Target, acyl-CoA thioesterase from a Clostridiales bacterium: MKYKYVHRVKYYETDKMGITHHSNYVRWMEEARVSAMDEMGYSFKKVEDLGFASPMLEYNVKIMHSSTFDDNVEVVVWISEYNGLKMKFGYEMFLNDKLIAKCESVHCFTNVKTGFPVRLNKSCKEIDDLFREVME

Starting nanobody (both chains numbered sequentially): QVQLQESGGGLVQPGGSLRLSCAASGFTSRVFLESWVRQAPGEGREWVSSIIPGDGRTYYADSVKGRFTIARDNVKNTLYLLMDSLKSDDTAVYYCARFDVWEDEYSWGQGTQVTVSS

This is the structural model for those sequences.
């Protein structure tokens, strides 16, 4: 299952030369991920209310082409890997159907009260089944 | 392989203080989570406190909030538990634990005895 999110580049996201500062690509990854989780029916608020957090362990961003103020960047996001403890998202970003960036992020699941890692296949079958179903 | 060694336990009167240390030696690894866990005689292990070294976030069991402080010395690669206002219920063997999320692996120390008695 692939999810789509559109980000309109803001003036304050650009540097002195008018080019999107590289740090904003990771912020767009989060926006797309949040939107995808909402579409799955498990907003981050709902996941936290169930007692779980999903801190990021690492990410990478490959910028192939620049973007600028007022561009509409389409972020395509999906779960590329999931094993109950760790989850990997894939991202492809497009400007006018042209691929401009490719990204990945890796997360683990933890208990919000203790910080301990959790395995959703043991702790929440409903979410575990959903992630296995929608994973590409 | 990481080896963990606790120290600083002992006999203390109610209301007293102790500082536990957990020194890590051996192969350097990524550390996702460090914790203190205790076990009283005849009971299961009880989680006490955790710290995430990456962002410094700390967690405490309700039974120790306001009395215990978890801290880390990154230079010495040493974990601490500062215990204040000790109660008889705090009597236990205290273990430090380290979780490496990349290897999906826990490391445990051998434990240090804390006895709170008048």
């Amino acid at each position: 299952m692939k999810y789509k999110y559109v980000h309109r580049v803001k003036y304050y996201e650009t540097d002195k030369m008018g080019i999107t500062h590289h740090s904003n690509y990771v912020r767009w990854m989060e926006e797309a991920r949040v939107s995808a989780m909402d579409e799955m029916g498990y907003s981050f608020k709902k996941v936290e209310d169930l007692g779980f957090a999903s801190p990021m362990l690492e990410y990478n961003v490959k910028i192939m082409h620049s973007s600028t103020f007022d561009d509409n960047v389409e972020v395509v996001v999906w779960i590329s890997e999931y094993n109950g403890l760790k989850m990997k998202f894939g991202y492809e970003m497009f400007l006018n159907d042209k691929l401009i960036a490719k990204c990945e992020s890796v997360h683990c699941f933890t208990n919000v009260k203790t910080g301990f890692p959790v395995r959703l296949n043991k702790s929440c079958k409903e979410i575990d089944d959903l992630f296995r179903e929608v994973m590409e | 392989q990481v080896q963990l060694q606790e120290s600083g336990g002992g006999l203390v009167q109610p209301g007293g203080s102790l500082r536990l240390s957990c020194a890590a030696s051996g192969f350097t690894s990524r550390v996702f989570l460090e914790s203190w866990v205790r076990q009283a005689p005849g009971e299961g292990r009880e989680w006490v406190s955790s710290i995430i070294p990456g962002d410094g976030r700390t967690y405490y069991a309700d039974s120790v909030k306001g009395r215990f402080t978890i801290a880390r010395d990154n230079v010495k690669n040493t974990l601490y538990l500062l215990m204040d206002s000790l109660k008889s219920d705090d009597t236990a063997v205290y273990y430090c634990a380290r979780f490496d999320v990349w290897e999906d692996e826990y490391s445990w120390g051998q434990g240090t005895q804390v006895t709170v008695s008048s």

Every structure here, and every gain, loss or tie, is computed rather than measured.

The first variant is Y59→N + D104→Q. Binder Y59, in CDR2, lies against target K113, T114 and G115, while D104, in CDR3, forms a salt bridge with target R119. The pair is expected to lower affinity sharply. No reliable complex emerges, perhaps because an aromatic surface and a charge pair disappear together.

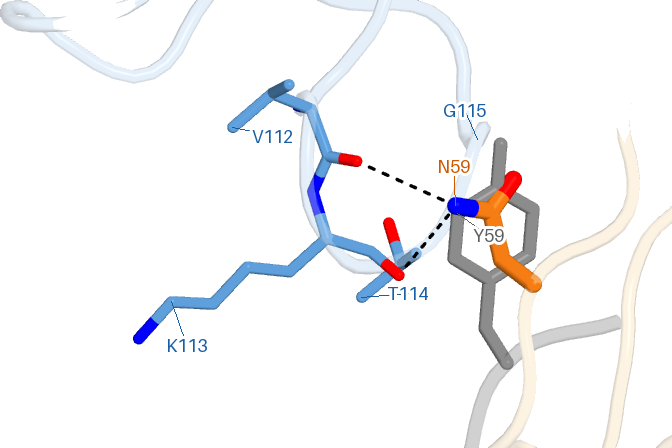
Y59→N beside target V112, K113, T114 and G115, with the old side chain gray, the new one orange and the target blue. Here and below, any dashes link polar atoms that lie close in one sampled model; the description keeps to bonds found in a majority of the models.

I52→R changes a CDR2 residue with no consistent target contact. Grafting it onto the starting design improves the predicted grip, making this the baseline. R52 rests on target P55, and binder D104 picks up target L85. The longer side chain probably spans a gap that isoleucine cannot.

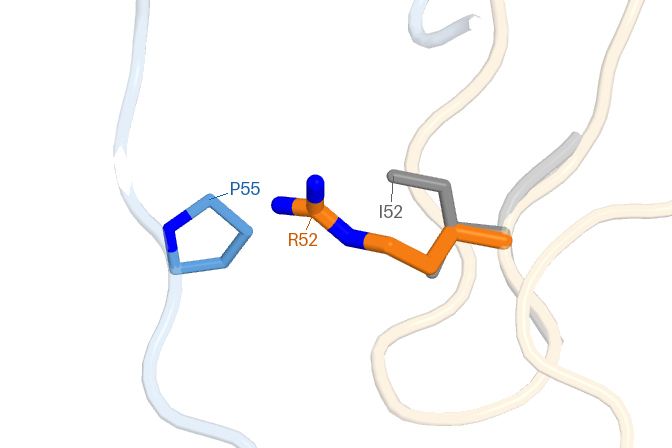
I52→R beside target P55.

S50→D alters a CDR2 serine that only grazes target T114 and F116. According to the prediction, it makes the binder much worse at holding the target. The binding mode becomes uncertain; a carboxylate is likely costly to bury beside these uncharged residues.

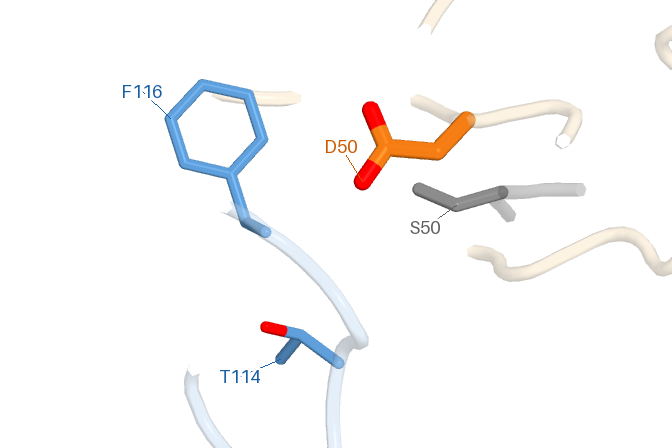
S50→D beside target T114 and F116.

Next is L33→V + V101→D + Y106→R. L33, in CDR1, contacts target G115 and F116. In CDR3, V101 nestles among target L57, L85, K86 and C108, with a backbone hydrogen bond to K86, and Y106 brushes target F116 and P117. Affinity is expected to fall steeply, and no dependable placement is found. Adding charges against largely nonpolar surfaces is a plausible cause.

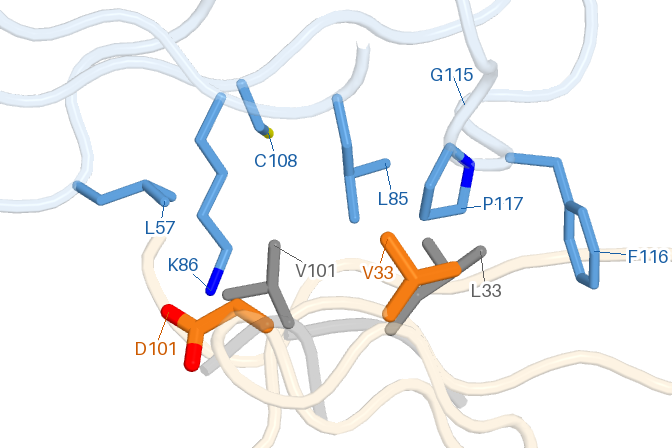
V101→D and L33→V among target L57, L85, K86, C108 and G115 to P117.

L33→N + W102→M replaces the leucine on target G115 and F116, and a CDR3 tryptophan that touches target L57 and makes a backbone hydrogen bond to K86. Adding both to the baseline greatly loosens its modelled grip. The new contacts are unresolved, but each mutation gives up nonpolar surface, which may explain the loss.

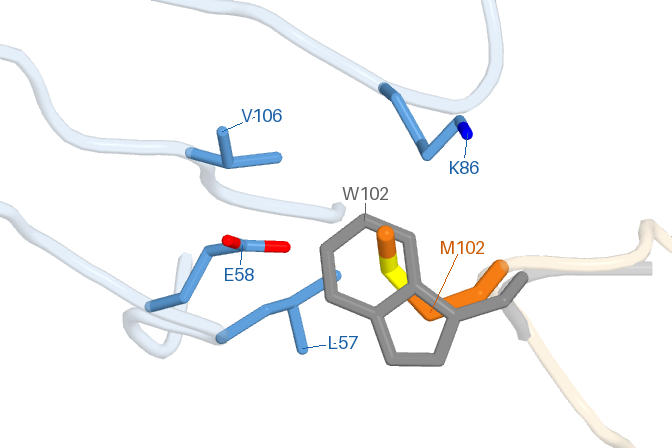
W102→M beside target L57, E58, K86 and V106.

In L33→E + F99→R + D104→E, the leucine meets target G115 and F116, F99 in CDR3 covers target P117, and D104 touches target L85 and pairs with R119. The prediction has this variant holding the target far less well, with no trustworthy complex. I suspect the two new charges at hydrophobic contacts, though no mutation is isolated.

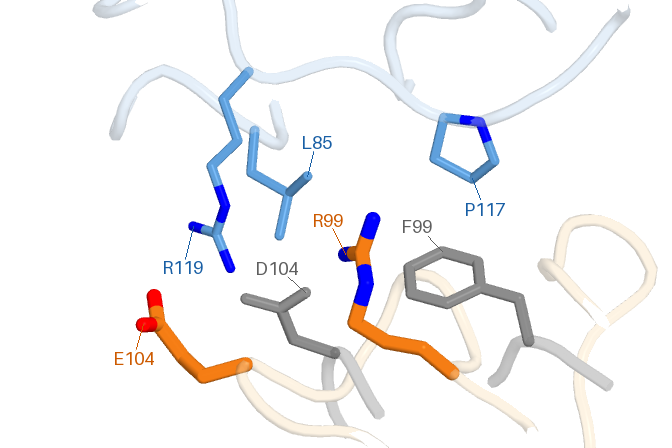
D104→E and F99→R beside target L85, P117 and R119.

D104→E + Y106→W changes the aspartate at target L85 and R119, and the tyrosine skimming target F116 and P117. It is expected to raise affinity and becomes the baseline. E104 keeps the old contacts, adding a salt bridge to target K86 and a hydrogen bond to N83, while W106 settles onto F116 and P117. Binder F99 gains target L85, and binder W102 trades its hydrogen bond to K86 for packing. Longer reach and a broader ring may both help.

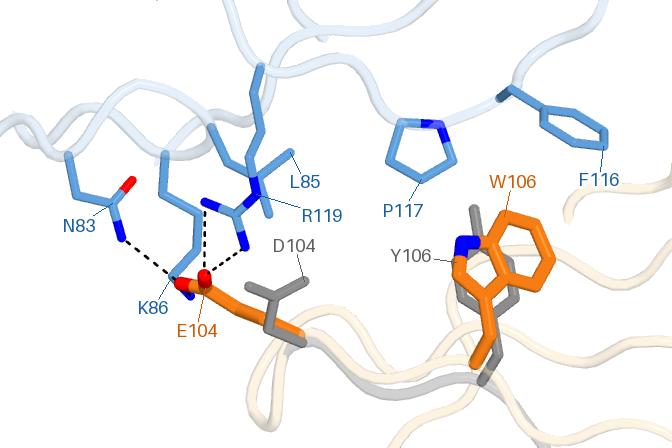
D104→E and Y106→W among target N83, L85, K86, F116, P117 and R119.

L33→A + R52→G + V101→I involves all three CDRs: L33 on target G115 and F116, R52 on target P55, and V101 on target L57, K86 and C108. Grafting it onto the baseline loosens the computed grip. A33 meets target P117, G52 just reaches G115, and I101 exchanges L57 for P117. Binder V31 and P53 find contacts, but binder F32 loses target P55, L57 and C108. Trimming two side chains seems to let the loops settle less favorably.

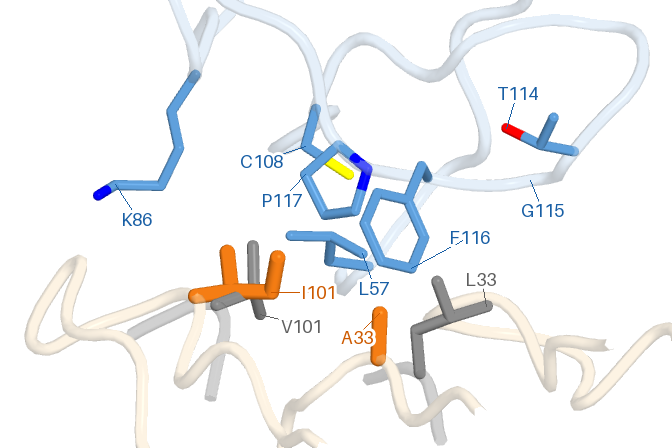
V101→I and L33→A among target L57, K86, C108 and T114 to P117.

L33→V alone shortens the side chain lying on target G115 and F116. According to the prediction, the binder is worse at holding the target. V33 makes only glancing contact with G115 and P117, and binder R30 loses a salt bridge to target E58. Valine appears too short to reach F116.

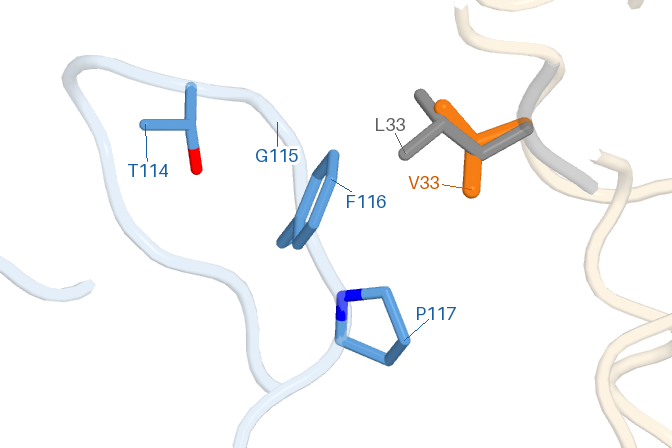
L33→V beside target T114, G115, F116 and P117.

Then comes V101→A + E104→Q + W106→R. V101 contacts target L57, K86 and C108, E104 engages target N83, L85, K86 and R119, and W106 covers target F116 and P117. The combination is expected to cut affinity heavily, and it yields no convincing complex. Likely contributors are reduced packing and a more positive loop facing K86 and R119.

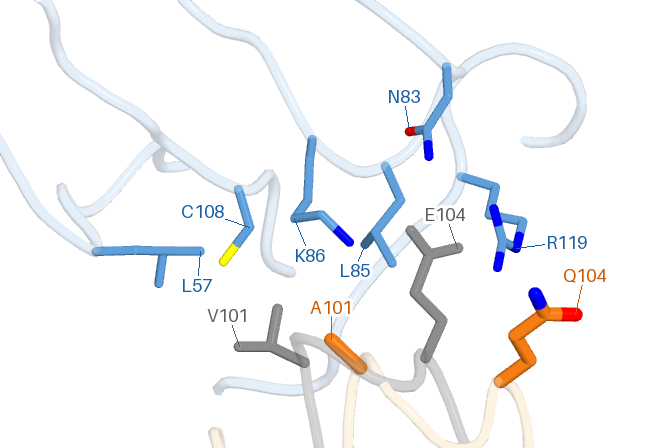
E104→Q and V101→A, overlaid on the earlier design's pose, with target L57, N83, L85, K86, C108 and R119.

L33→F + R52→V swaps the leucine against target G115 and F116 and the arginine against target P55. On the baseline, it loosens the predicted grip severely. F33 reaches target C108, T110, F116 and P117, and V52 meets G115, yet binder F32 comes off target P55, L57 and C108. The new ring may displace its neighbor, although F32 also loses these contacts in the other variant that removes R52.

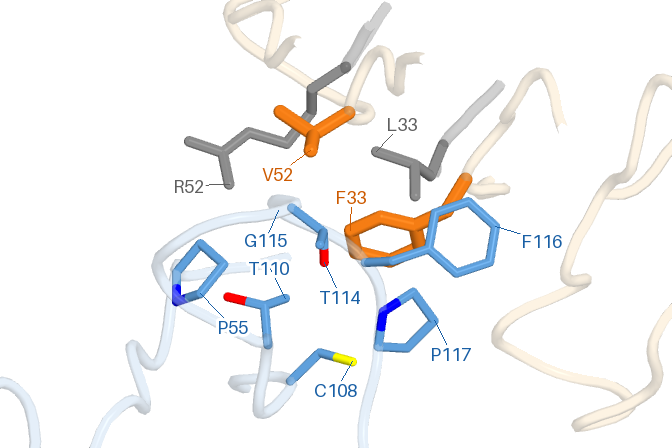
L33→F and R52→V among target P55, C108, T110 and T114 to P117.

With W102→F + E104→D, the tryptophan starts on target L57, E58, K86 and V106, and the glutamate on target N83, L85, K86 and R119. The variant is computed to be worse at holding the target. F102 keeps only L57 and E58, D104 keeps only L85 and R119, and binder F99 loses L85. Both mutations are conservative, but apparently fall short of target K86.

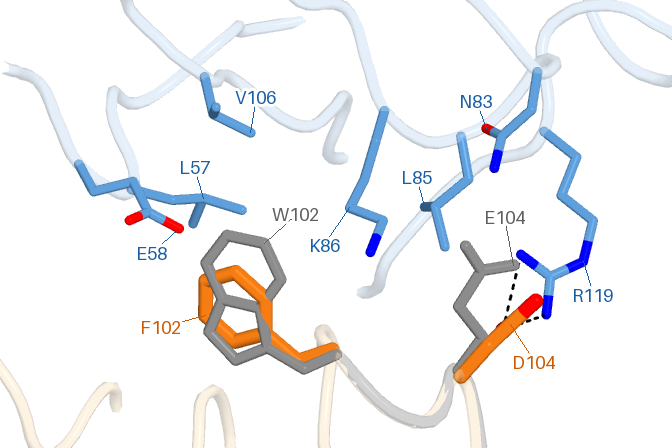
W102→F and E104→D among target L57, E58, N83, L85, K86, V106 and R119.

Y59→F + F99→Y + V101→D changes Y59 along target K113 to G115, F99 on target L85 and P117, and V101 on target L57, K86 and C108. Affinity is expected to drop a long way. F59 loses K113 and Y99 loses L85. D101 forms a salt bridge with K86 but sheds its packing, binder W102 loses target L57, E58 and K86, and binder R30 ends up near the like-charged K86. The new bridge probably cannot repay so much lost contact.

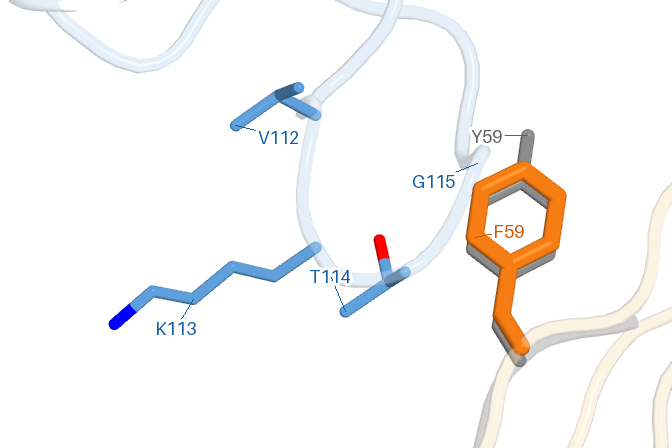
Y59→F beside target V112, K113, T114 and G115.

V101→I by itself enlarges the residue touching target L57, K86 and C108. Grafting it onto the baseline leaves the predicted grip about the same, so it is not kept. I101 retains the backbone hydrogen bond and adds target L85, while binder R30 loses its bridge to target E58. The two effects may cancel.

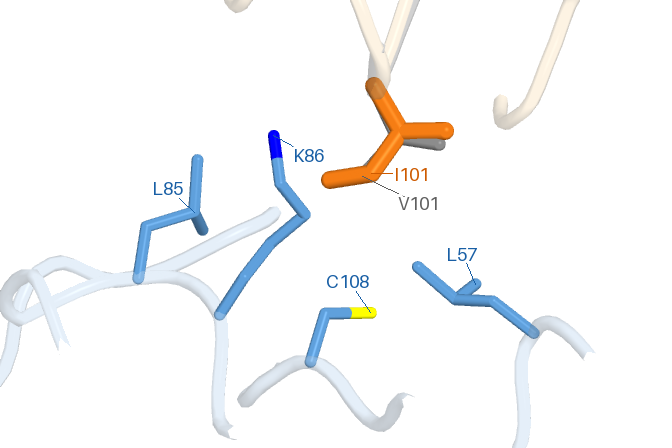
V101→I beside target L57, L85, K86 and C108.

T28→S + G54→M + V101→I combines that mutation with changes at binder T28 (CDR1) and G54 (CDR2), neither of which has a steady target contact. According to the prediction, the binder is better at holding the target, and all three enter the baseline. I101 again adds target L85, M54 brushes target P55 and M56, and S28 stays clear. Binder R30 swaps its E58 bridge for a hydrogen bond to the backbone of target L57. Since V101→I alone is neutral, one or both of the others presumably matter, but the contacts do not clearly explain how.

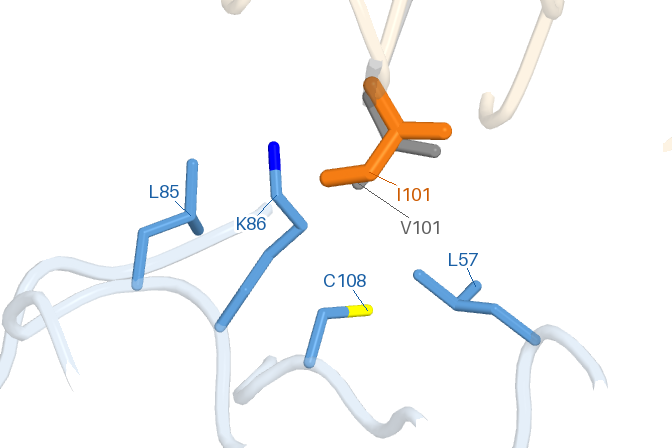
V101→I in the triple variant, beside target L57, L85, K86 and C108.

F32→W + I101→K + W106→Y alters F32, in CDR1, on target P55, L57, C108 and T110, I101 on target L57, L85, K86 and C108, and W106 on target F116 and P117. It is expected to lower affinity drastically, and the binder cannot be placed reliably. Lysine in a greasy site beside target K86 is one suspect, as is crowding by W32.

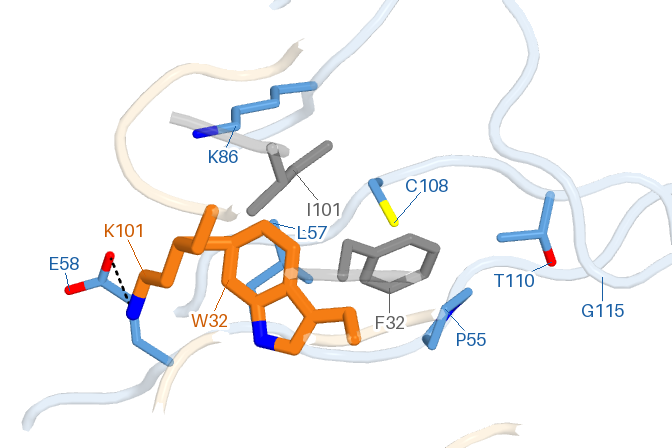
F32→W and I101→K among target P55, L57, E58, K86, C108, T110 and G115.

The best design carries T28→S + I52→R + G54→M + V101→I + D104→E + Y106→W and is predicted, with a confidently modelled interface, to bind far better than the start: QVQLQESGGGLVQPGGSLRLSCAASGFSSRVFLESWVRQAPGEGREWVSSIRPMDGRTYYADSVKGRFTIARDNVKNTLYLLMDSLKSDDTAVYYCARFDIWEEEWSWGQGTQVTVSS

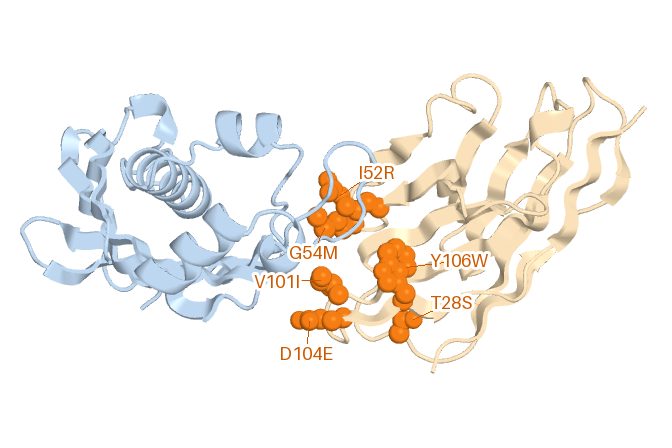
The final complex, with the target pale blue, the binder pale orange and the side chains that differ from the start as orange spheres.

For this target, the predictions favor well-fitted nonpolar side chains over two patches. Binder F32, valine or isoleucine at 101, and W102 cover the area around target L57 and C108. Binder L33, S35, W47, Y59, F99 and W106 line the target loop from K113 to P117, with a small, neutral S50 hydrogen bonding to the T114 backbone. They also favor reach: arginine at binder 52 to meet target P55, and glutamate at 104 to span target K86 and R119.

They disfavor aspartate at binder 50 and shortening L33 to valine. On the weaker evidence of combined mutations, they also argue against other replacements of L33, charges at 99, 101 or 106, a smaller residue at 102, removing R52 and neutralizing 104.